# Reading a minibinder's interface with an Arabidopsis NYN domain protein

The binder covers a surface where two target helices display hydrophobic side chains among charged ones, beside a cysteine-containing loop. The target is an NYN domain-containing protein from Arabidopsis, and the binder is a three-helix protein of 65 residues, so any higher residue number belongs to the target. Every structure and outcome here is a computed prediction, with no binding measured.

Target sequence: MATKEAETWIFWDISSCPVSSSDVASRVGPCIKRALKNLGYSGCITLTAIGILTDIDTDVLQAVYSSGVSLTHVSSERLGITLELMWWIKEHPIPVNFMLISGDEIFRRNHRFFEEAGHTVIQNFPFDQQDVDSTPVPSRVWENFLASLRPDAIESGVLEKEPGLVCGQCCLPDQQGFENFIKHLKTHVHVSPESSPRMMKRKQPEASFSIFGEIPNVK

Starting binder: SEEELKRVIAELKRRMQEVEDDDSFDEFEKKIRQKRLLKSYFEAWFAQPGDPDDRFFRFYEALLQ

This is the structural model for those sequences.
Amino acid sequence: MATKEAETWIFWDISSCPVSSSDVASRVGPCIKRALKNLGYSGCITLTAIGILTDIDTDVLQAVYSSGVSLTHVSSERLGITLELMWWIKEHPIPVNFMLISGDEIFRRNHRFFEEAGHTVIQNFPFDQQDVDSTPVPSRVWENFLASLRPDAIESGVLEKEPGLVCGQCCLPDQQGFENFIKHLKTHVHVSPESSPRMMKRKQPEASFSIFGEIPNVK
Amino acid sequence: SEEELKRVIAELKRRMQEVEDDDSFDEFEKKIRQKRLLKSYFEAWFAQPGDPDDRFFRFYEALLQ
Repeated sequence: MATKEAETWIFWDISSCPVSSSDVASRVGPCIKRALKNLGYSGCITLTAIGILTDIDTDVLQAVYSSGVSLTHVSSERLGITLELMWWIKEHPIPVNFMLISGDEIFRRNHRFFEEAGHTVIQNFPFDQQDVDSTPVPSRVWENFLASLRPDAIESGVLEKEPGLVCGQCCLPDQQGFENFIKHLKTHVHVSPESSPRMMKRKQPEASFSIFGEIPNVK
Repeated sequence: SEEELKRVIAELKRRMQEVEDDDSFDEFEKKIRQKRLLKSYFEAWFAQPGDPDDRFFRFYEALLQ
């Protein structure tokens, strides 16, 4: 079981929890990191946006990456993300704090496997926020979170670990440089039909809310 | 089908171990090859008919044993 001073790893399923503008994209990572630091998670925070990145505008990806968020491309949402998570568990035997941000129901019960591997699961957002009262859908919780983002959440000048750039489709190691990564992704569009723009799974647009102290009151 | 899953996982683990034991690969190449093995076996298993949640959990639990 990890302490709040241990590392914290956050995976953001950007395919099921999308952003549509570079401005919003640049705020997500810093806001999540600040909220966790305010809750006492004082260790290094690694945030990775994972999804079918070939379906996302390059300007949006640049904004995400430039905000200090790692990028991991997969060729399919459900299968690819699951593979990356299984691989991550194998590669991380030392207990850390873990959080998954996803609107895909297959991940609703995944926290058990991370806990069995010794990790401390913070919360499965947005699903954990909505189990309580009514039938809010994950995209509504996510859209409320996006609407809550502060415009001045920018934290520049932080000497953090350089964000990673991983192509999960090819199982290739961390790429060097955002432009090289984008060039690589454009080459891979023709390797798998699941990389086509049409294959991106999308949640219906909905307003949803933040996990950081605004959880519905249910006991 | 549980016996089938056990055979699949045992074969996957054997092939991943063969990669780990092959000193002609550096650690970088070992990880690439092992991850490609995992991807191939998982995708083949997940493509089978049935409840996707059940297929994921069974594969994952068998792999970690």

Each candidate is made from, and compared with, the best design so far, called the baseline.

## Binder helices 2 and 3 against the target helices

If K31A/E61H were the only difference from the baseline, would binding stay the same? No, it is predicted to decrease. Binder Lys31, in helix 2, lies against target Trp87 and forms a salt bridge with Glu91, whereas alanine only grazes Trp87. In helix 3, histidine removes the negative charge of Glu61 near target Glu116 but makes little contact, and the binder shifts. Losing the lysine may be the cost, though neither swap is tested alone.

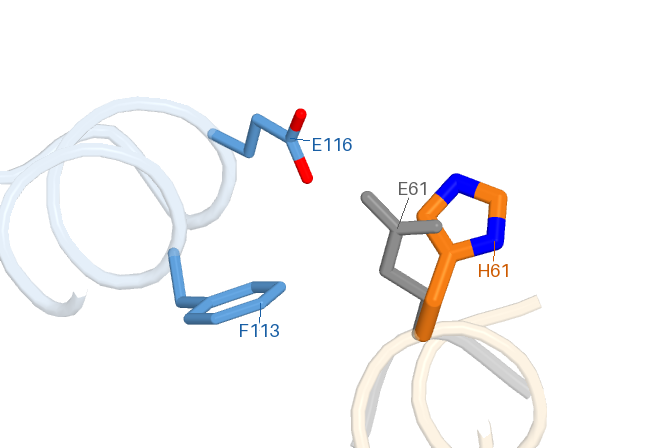
E61H near target Phe113 and Glu116, with the old binder overlaid on the new pose, the old side chain gray, the new one orange and target residues blue. Dashes in these pictures mark polar contacts in a single prediction; the discussion ignores those that don't recur across predictions.

Does F46A impair binding to the target? No, it improves predicted binding. Binder Phe46, in helix 2, rests on target Leu79 and Ile106, while alanine hardly reaches Leu79. Binder Phe56 now contacts Arg78, Leu79 and Ile106, giving up Met86 and Phe113. Removing one ring may let another settle onto that hydrophobic patch. F46A joins the baseline.

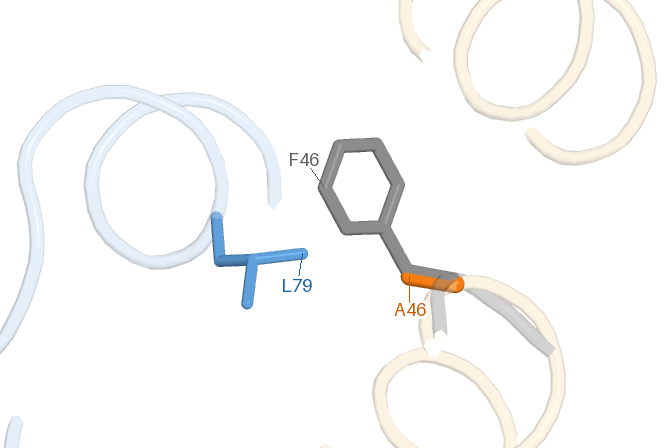
F46A beside target Leu79, with the old binder overlaid on the new pose.

Is Y60A/L63F bad news for binding? No, good news: modelled binding rises. In helix 3, Ala60 keeps the tyrosine's contacts with target Met86 and Phe113 but loses Ile89, and Phe63 touches Met86 as leucine does. Binder Phe57 gains Arg109 and Leu64 gains Met86, while Glu61 is no longer close to the like-charged Glu116. Redistributing bulk may seat the helix better, but neither swap can take sole credit. Both are carried forward.

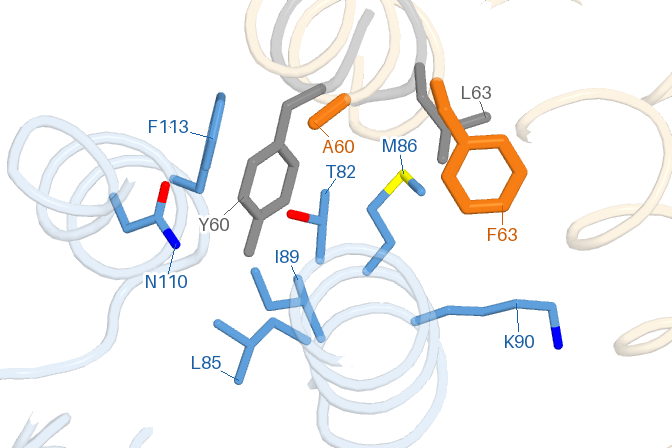
Y60A/L63F among target Met86, Ile89, Lys90 and Phe113.

## Around target Glu84, Arg109 and Phe113

With K35V as the only change, would binding hold steady? No, it is predicted to fall sharply. Binder Lys35, in helix 2, forms a salt bridge with target Glu84 while lying against Trp87 and Cys171. Valine keeps those nonpolar contacts but cannot pair with the acid, a likely reason for the drop. The binder also moves, and its Lys39 loses Gln169 and Cys171.

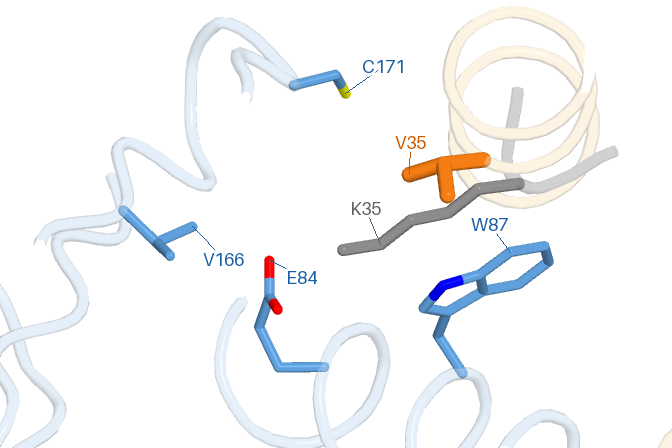
K35V with target Glu84, Trp87 and Cys171.

Does F57E weaken binding? No, predicted binding is left intact. Binder Phe57, in helix 3, leans on target Arg109 and Phe113. In a shifted pose, glutamate instead forms salt bridges with Arg109 and Arg112. The new pairing brings no clear advantage, so the baseline keeps phenylalanine.

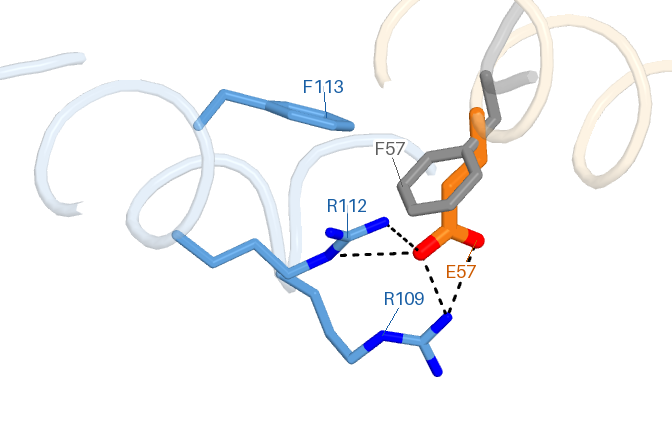
F57E facing target Arg109, Arg112 and Phe113.

Does K35H/F57E spell trouble? No, the prediction is neutral. Binder His35 replaces the salt bridge to target Glu84 with a hydrogen bond and retains Trp87 and Cys171, while Glu57 again pairs with Arg109 and Arg112. Since F57E alone is neutral, histidine appears to be an adequate stand-in, perhaps because it still gives Glu84 a polar partner. Neither swap is kept.

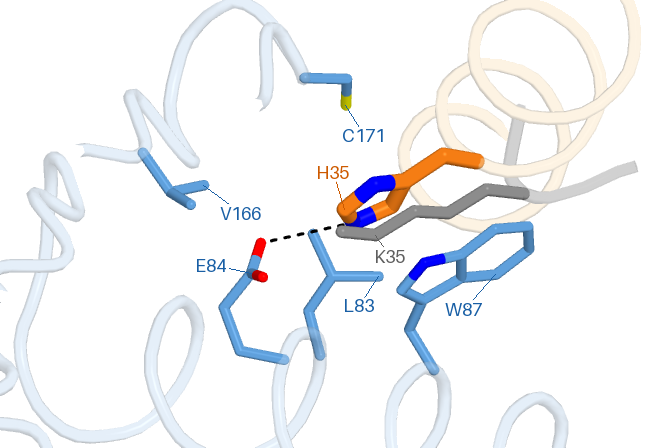
K35H beside target Glu84, Trp87 and Cys171.

If only A44R/A60M separated a candidate from the baseline, would binding be unchanged? Yes, it is computed to be about the same. Binder Ala44, in helix 2, just brushes target Phe212 and Ile215, whereas arginine touches Ile211 and hydrogen-bonds to the Ser210 backbone. Binder Met60 adds Leu85 to alanine's contacts, but Leu64 loses Met86. The gains and losses may cancel, and both alanines stay.

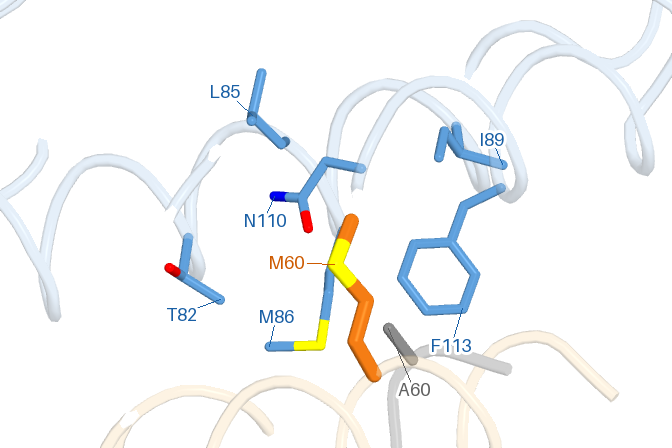
A60M among target Leu85, Met86 and Phe113.

Does F57D impair binding? No, modelled binding holds. Binder Asp57 keeps target Phe113, loses Arg109 and forms none of glutamate's salt bridges. This suggests that the position needs neither an aromatic ring nor a charge pair. The baseline is unchanged.

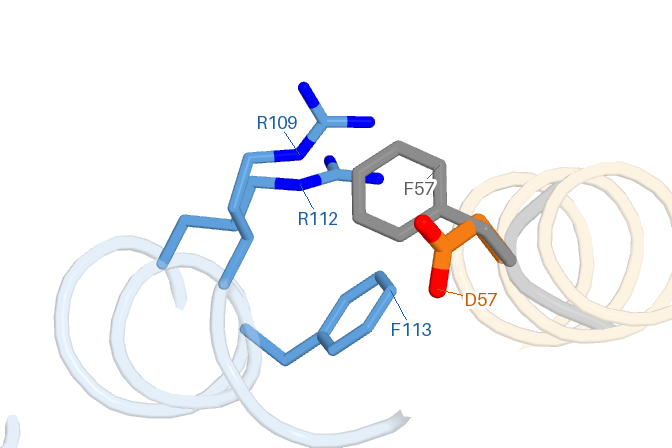
F57D near target Arg109, Arg112 and Phe113.

Is E61K bad news? No, it is neutral news for predicted binding. In the baseline, binder Glu61 forms a salt bridge with target Arg112 and touches Phe113. Lysine keeps Phe113 and pairs with Glu116 instead, so either charge can apparently find a partner here. Glu61 stays.

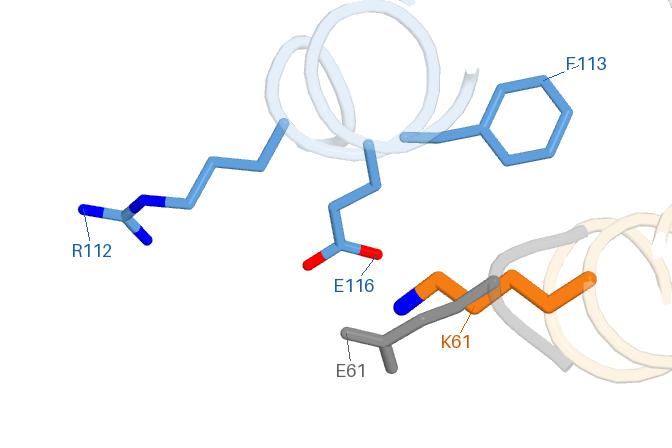
E61K with target Arg112, Phe113 and Glu116.

## The target loop around Cys171

Would binding stay the same with only R36Q/F63W changed? No, it is expected to decrease. Binder Arg36, in helix 2, hydrogen-bonds to the backbone of target Cys170 and touches Cys171, but glutamine keeps only the latter contact. Binder Trp63 retains Met86, adds a hydrogen bond to its backbone and reaches Lys90. The binder repositions, with Lys39 losing Gln169 and Leu64 losing Met86. Either swap could be responsible, and both are dropped.

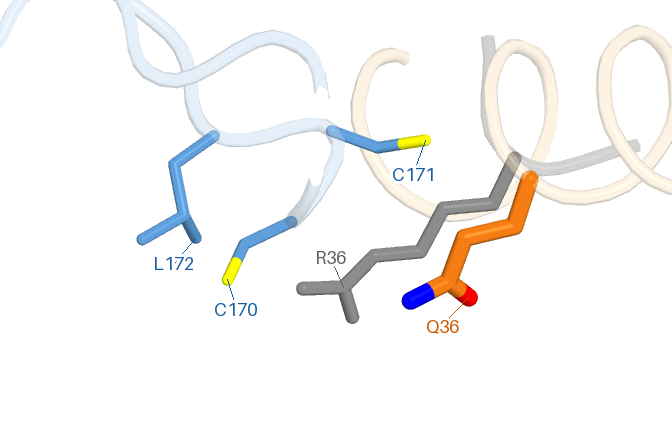
R36Q beside target Cys170, Cys171 and Leu172.

Does R36P harm binding? Yes, predicted binding is severely impaired. The candidate cannot be placed reliably on the target, so what becomes of the arginine's contacts with Cys170 and Cys171 is unknown. Proline lacks the backbone hydrogen that helices use for bonding, so it plausibly distorts binder helix 2.

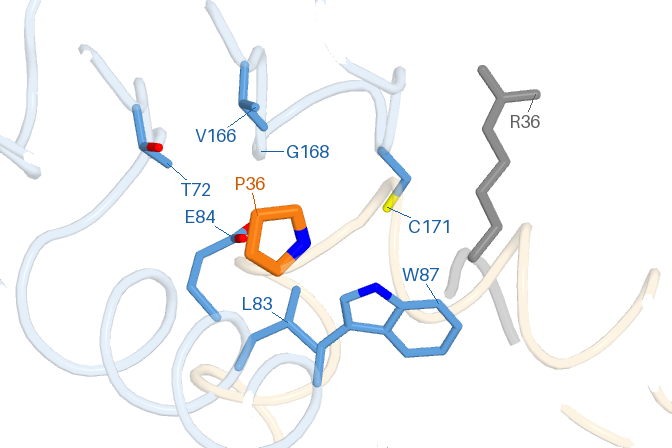
R36P overlaid on the baseline's pose, near target Glu84, Trp87 and Cys171.

Is K35L/L64F bad news for binding? Yes, modelled binding suffers greatly. Like valine, binder Leu35 retains target Trp87 and Cys171 but loses the Glu84 salt bridge. In helix 3, Phe64 keeps leucine's Met86 and Ile89 contacts but loses Phe113. The pose changes, and binder Arg36, Lys39 and Phe42 also lose contacts. The resemblance to K35V points to position 35, although L64F may contribute.

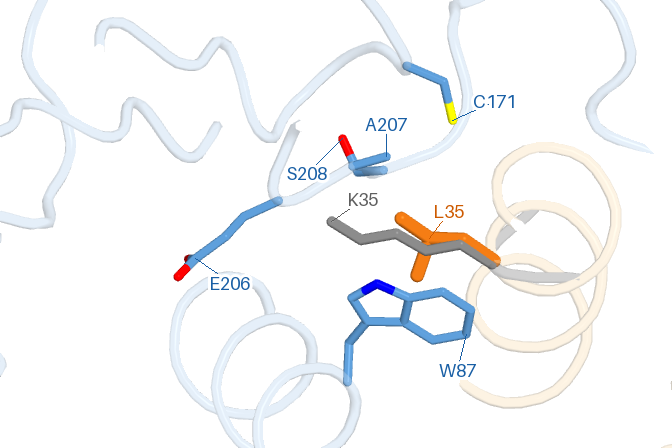
K35L near target Trp87 and Cys171, with the old binder overlaid on the new pose.

If K39R were the sole difference, would binding stay level? Yes, according to the prediction. Binder Lys39, in helix 2, lies against target Leu83, Gln169 and Cys171. In an altered pose, arginine keeps Leu83 and Cys171 and hydrogen-bonds to the backbones of Gln169 and Lys219. Both long, positive side chains seem to fit, and lysine stays.

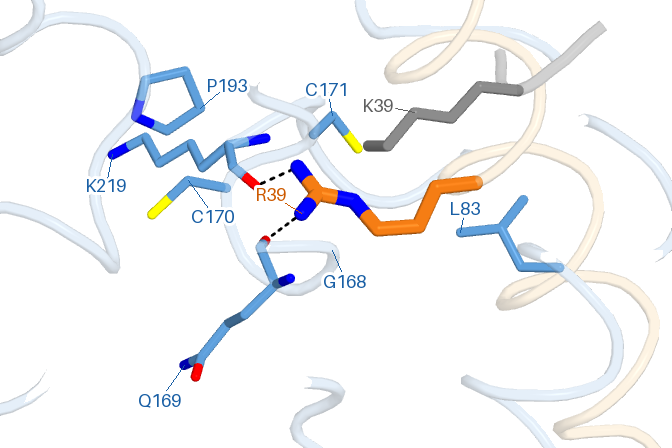
K39R with target Leu83, Gln169, Cys171 and Lys219.

Does I32Y impair binding? No, computed binding is preserved. Binder Ile32, in helix 2, touches target Pro173, while tyrosine meets Cys171 and Leu172 as the binder shifts. Binder Arg36 loses its hydrogen bond to Cys170, so that bond appears dispensable, at least with tyrosine present. The swap is not kept.

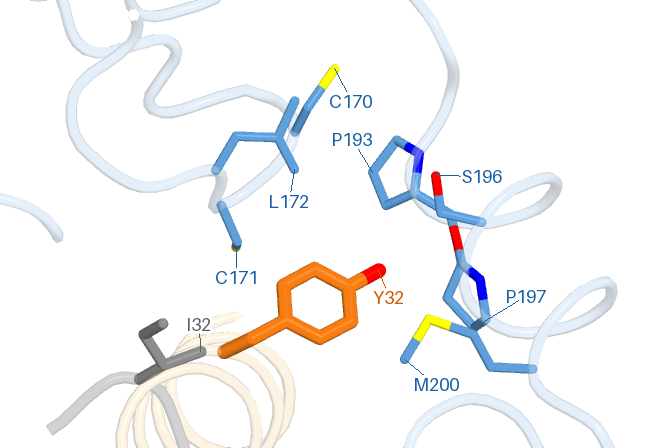
I32Y beside target Cys170, Cys171 and Leu172.

## The target helices and the stretch around Phe212

Is E61Y a problem for binding? No, the predicted effect is neutral. Binder Tyr61 gives up glutamate's salt bridge with target Arg112 and its Phe113 contact, resting against Glu116 instead. The position seems not to need a charge at all. The baseline stands.

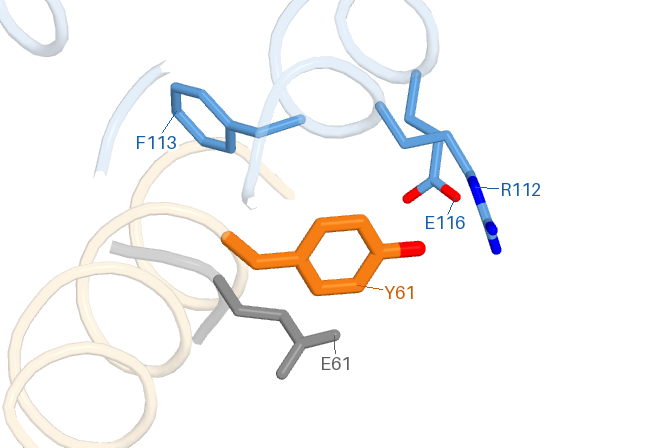
E61Y near target Arg112, Phe113 and Glu116.

With L38Q alone, would binding remain the same? No, it is predicted to drop steeply. Binder Leu38, in helix 2, sits against target Leu83 and Met86, whereas glutamine only skims them and Trp87. A polar amide is probably a poor match for this hydrophobic patch, so leucine stays.

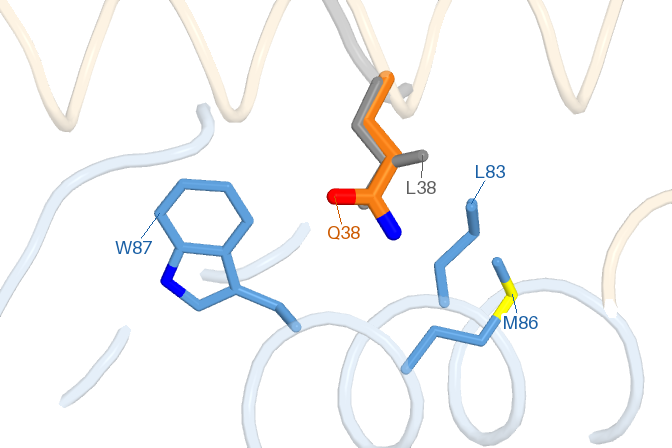
L38Q facing target Leu83, Met86 and Trp87.

Does S40K/Q48E weaken binding? No, modelled binding is about the same. Binder Ser40, in helix 2, scarcely reaches target Phe212, and lysine finds no lasting partner. In the binder's following loop, Gln48 has no stable contact, but glutamate touches Phe212. These positions appear peripheral, and neither swap is kept.

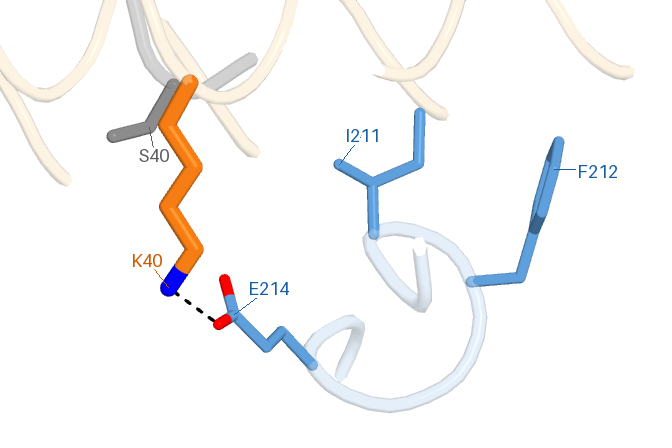
S40K near target Ile211, Phe212 and Glu214.

## The whole interface

The best design carries F46A/Y60A/L63F. It is predicted to bind far better than the start, with a confidently modelled interface.

Final binder: SEEELKRVIAELKRRMQEVEDDDSFDEFEKKIRQKRLLKSYFEAWAAQPGDPDDRFFRFAEAFLQ

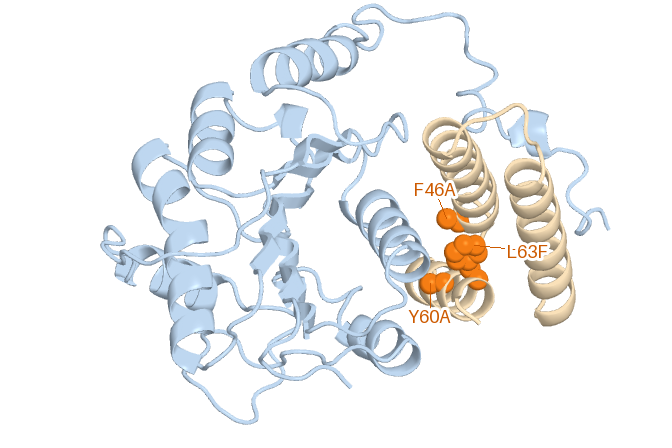
The final complex, with the target pale blue, the binder pale orange and side chains that differ from the start as orange spheres.

The predictions favor a binder whose helix 2 offers a hydrophobic Leu38 to target Leu83 and Met86, and a polar partner at position 35, lysine or histidine, to Glu84. Around them, binder Lys31 pairs with Glu91, Arg36 and a long positive side chain at 39 meet the Cys171 loop, and Phe42, which is never varied, covers Leu79, Thr82, Leu83 and Met86.

They also favor a small side chain at binder position 46 and the combination of Ala60 with Phe63, which join Leu64 in a nonpolar face against target Met86, Ile89 and Phe113. Binder positions 57 and 61 accept varied chemistry, and new salt bridges there bring no predicted gain. The changes to avoid are a purely hydrophobic residue at 35, a polar one such as glutamine at 38, and proline at 36, with less clear-cut evidence against shortening Lys31 or Arg36.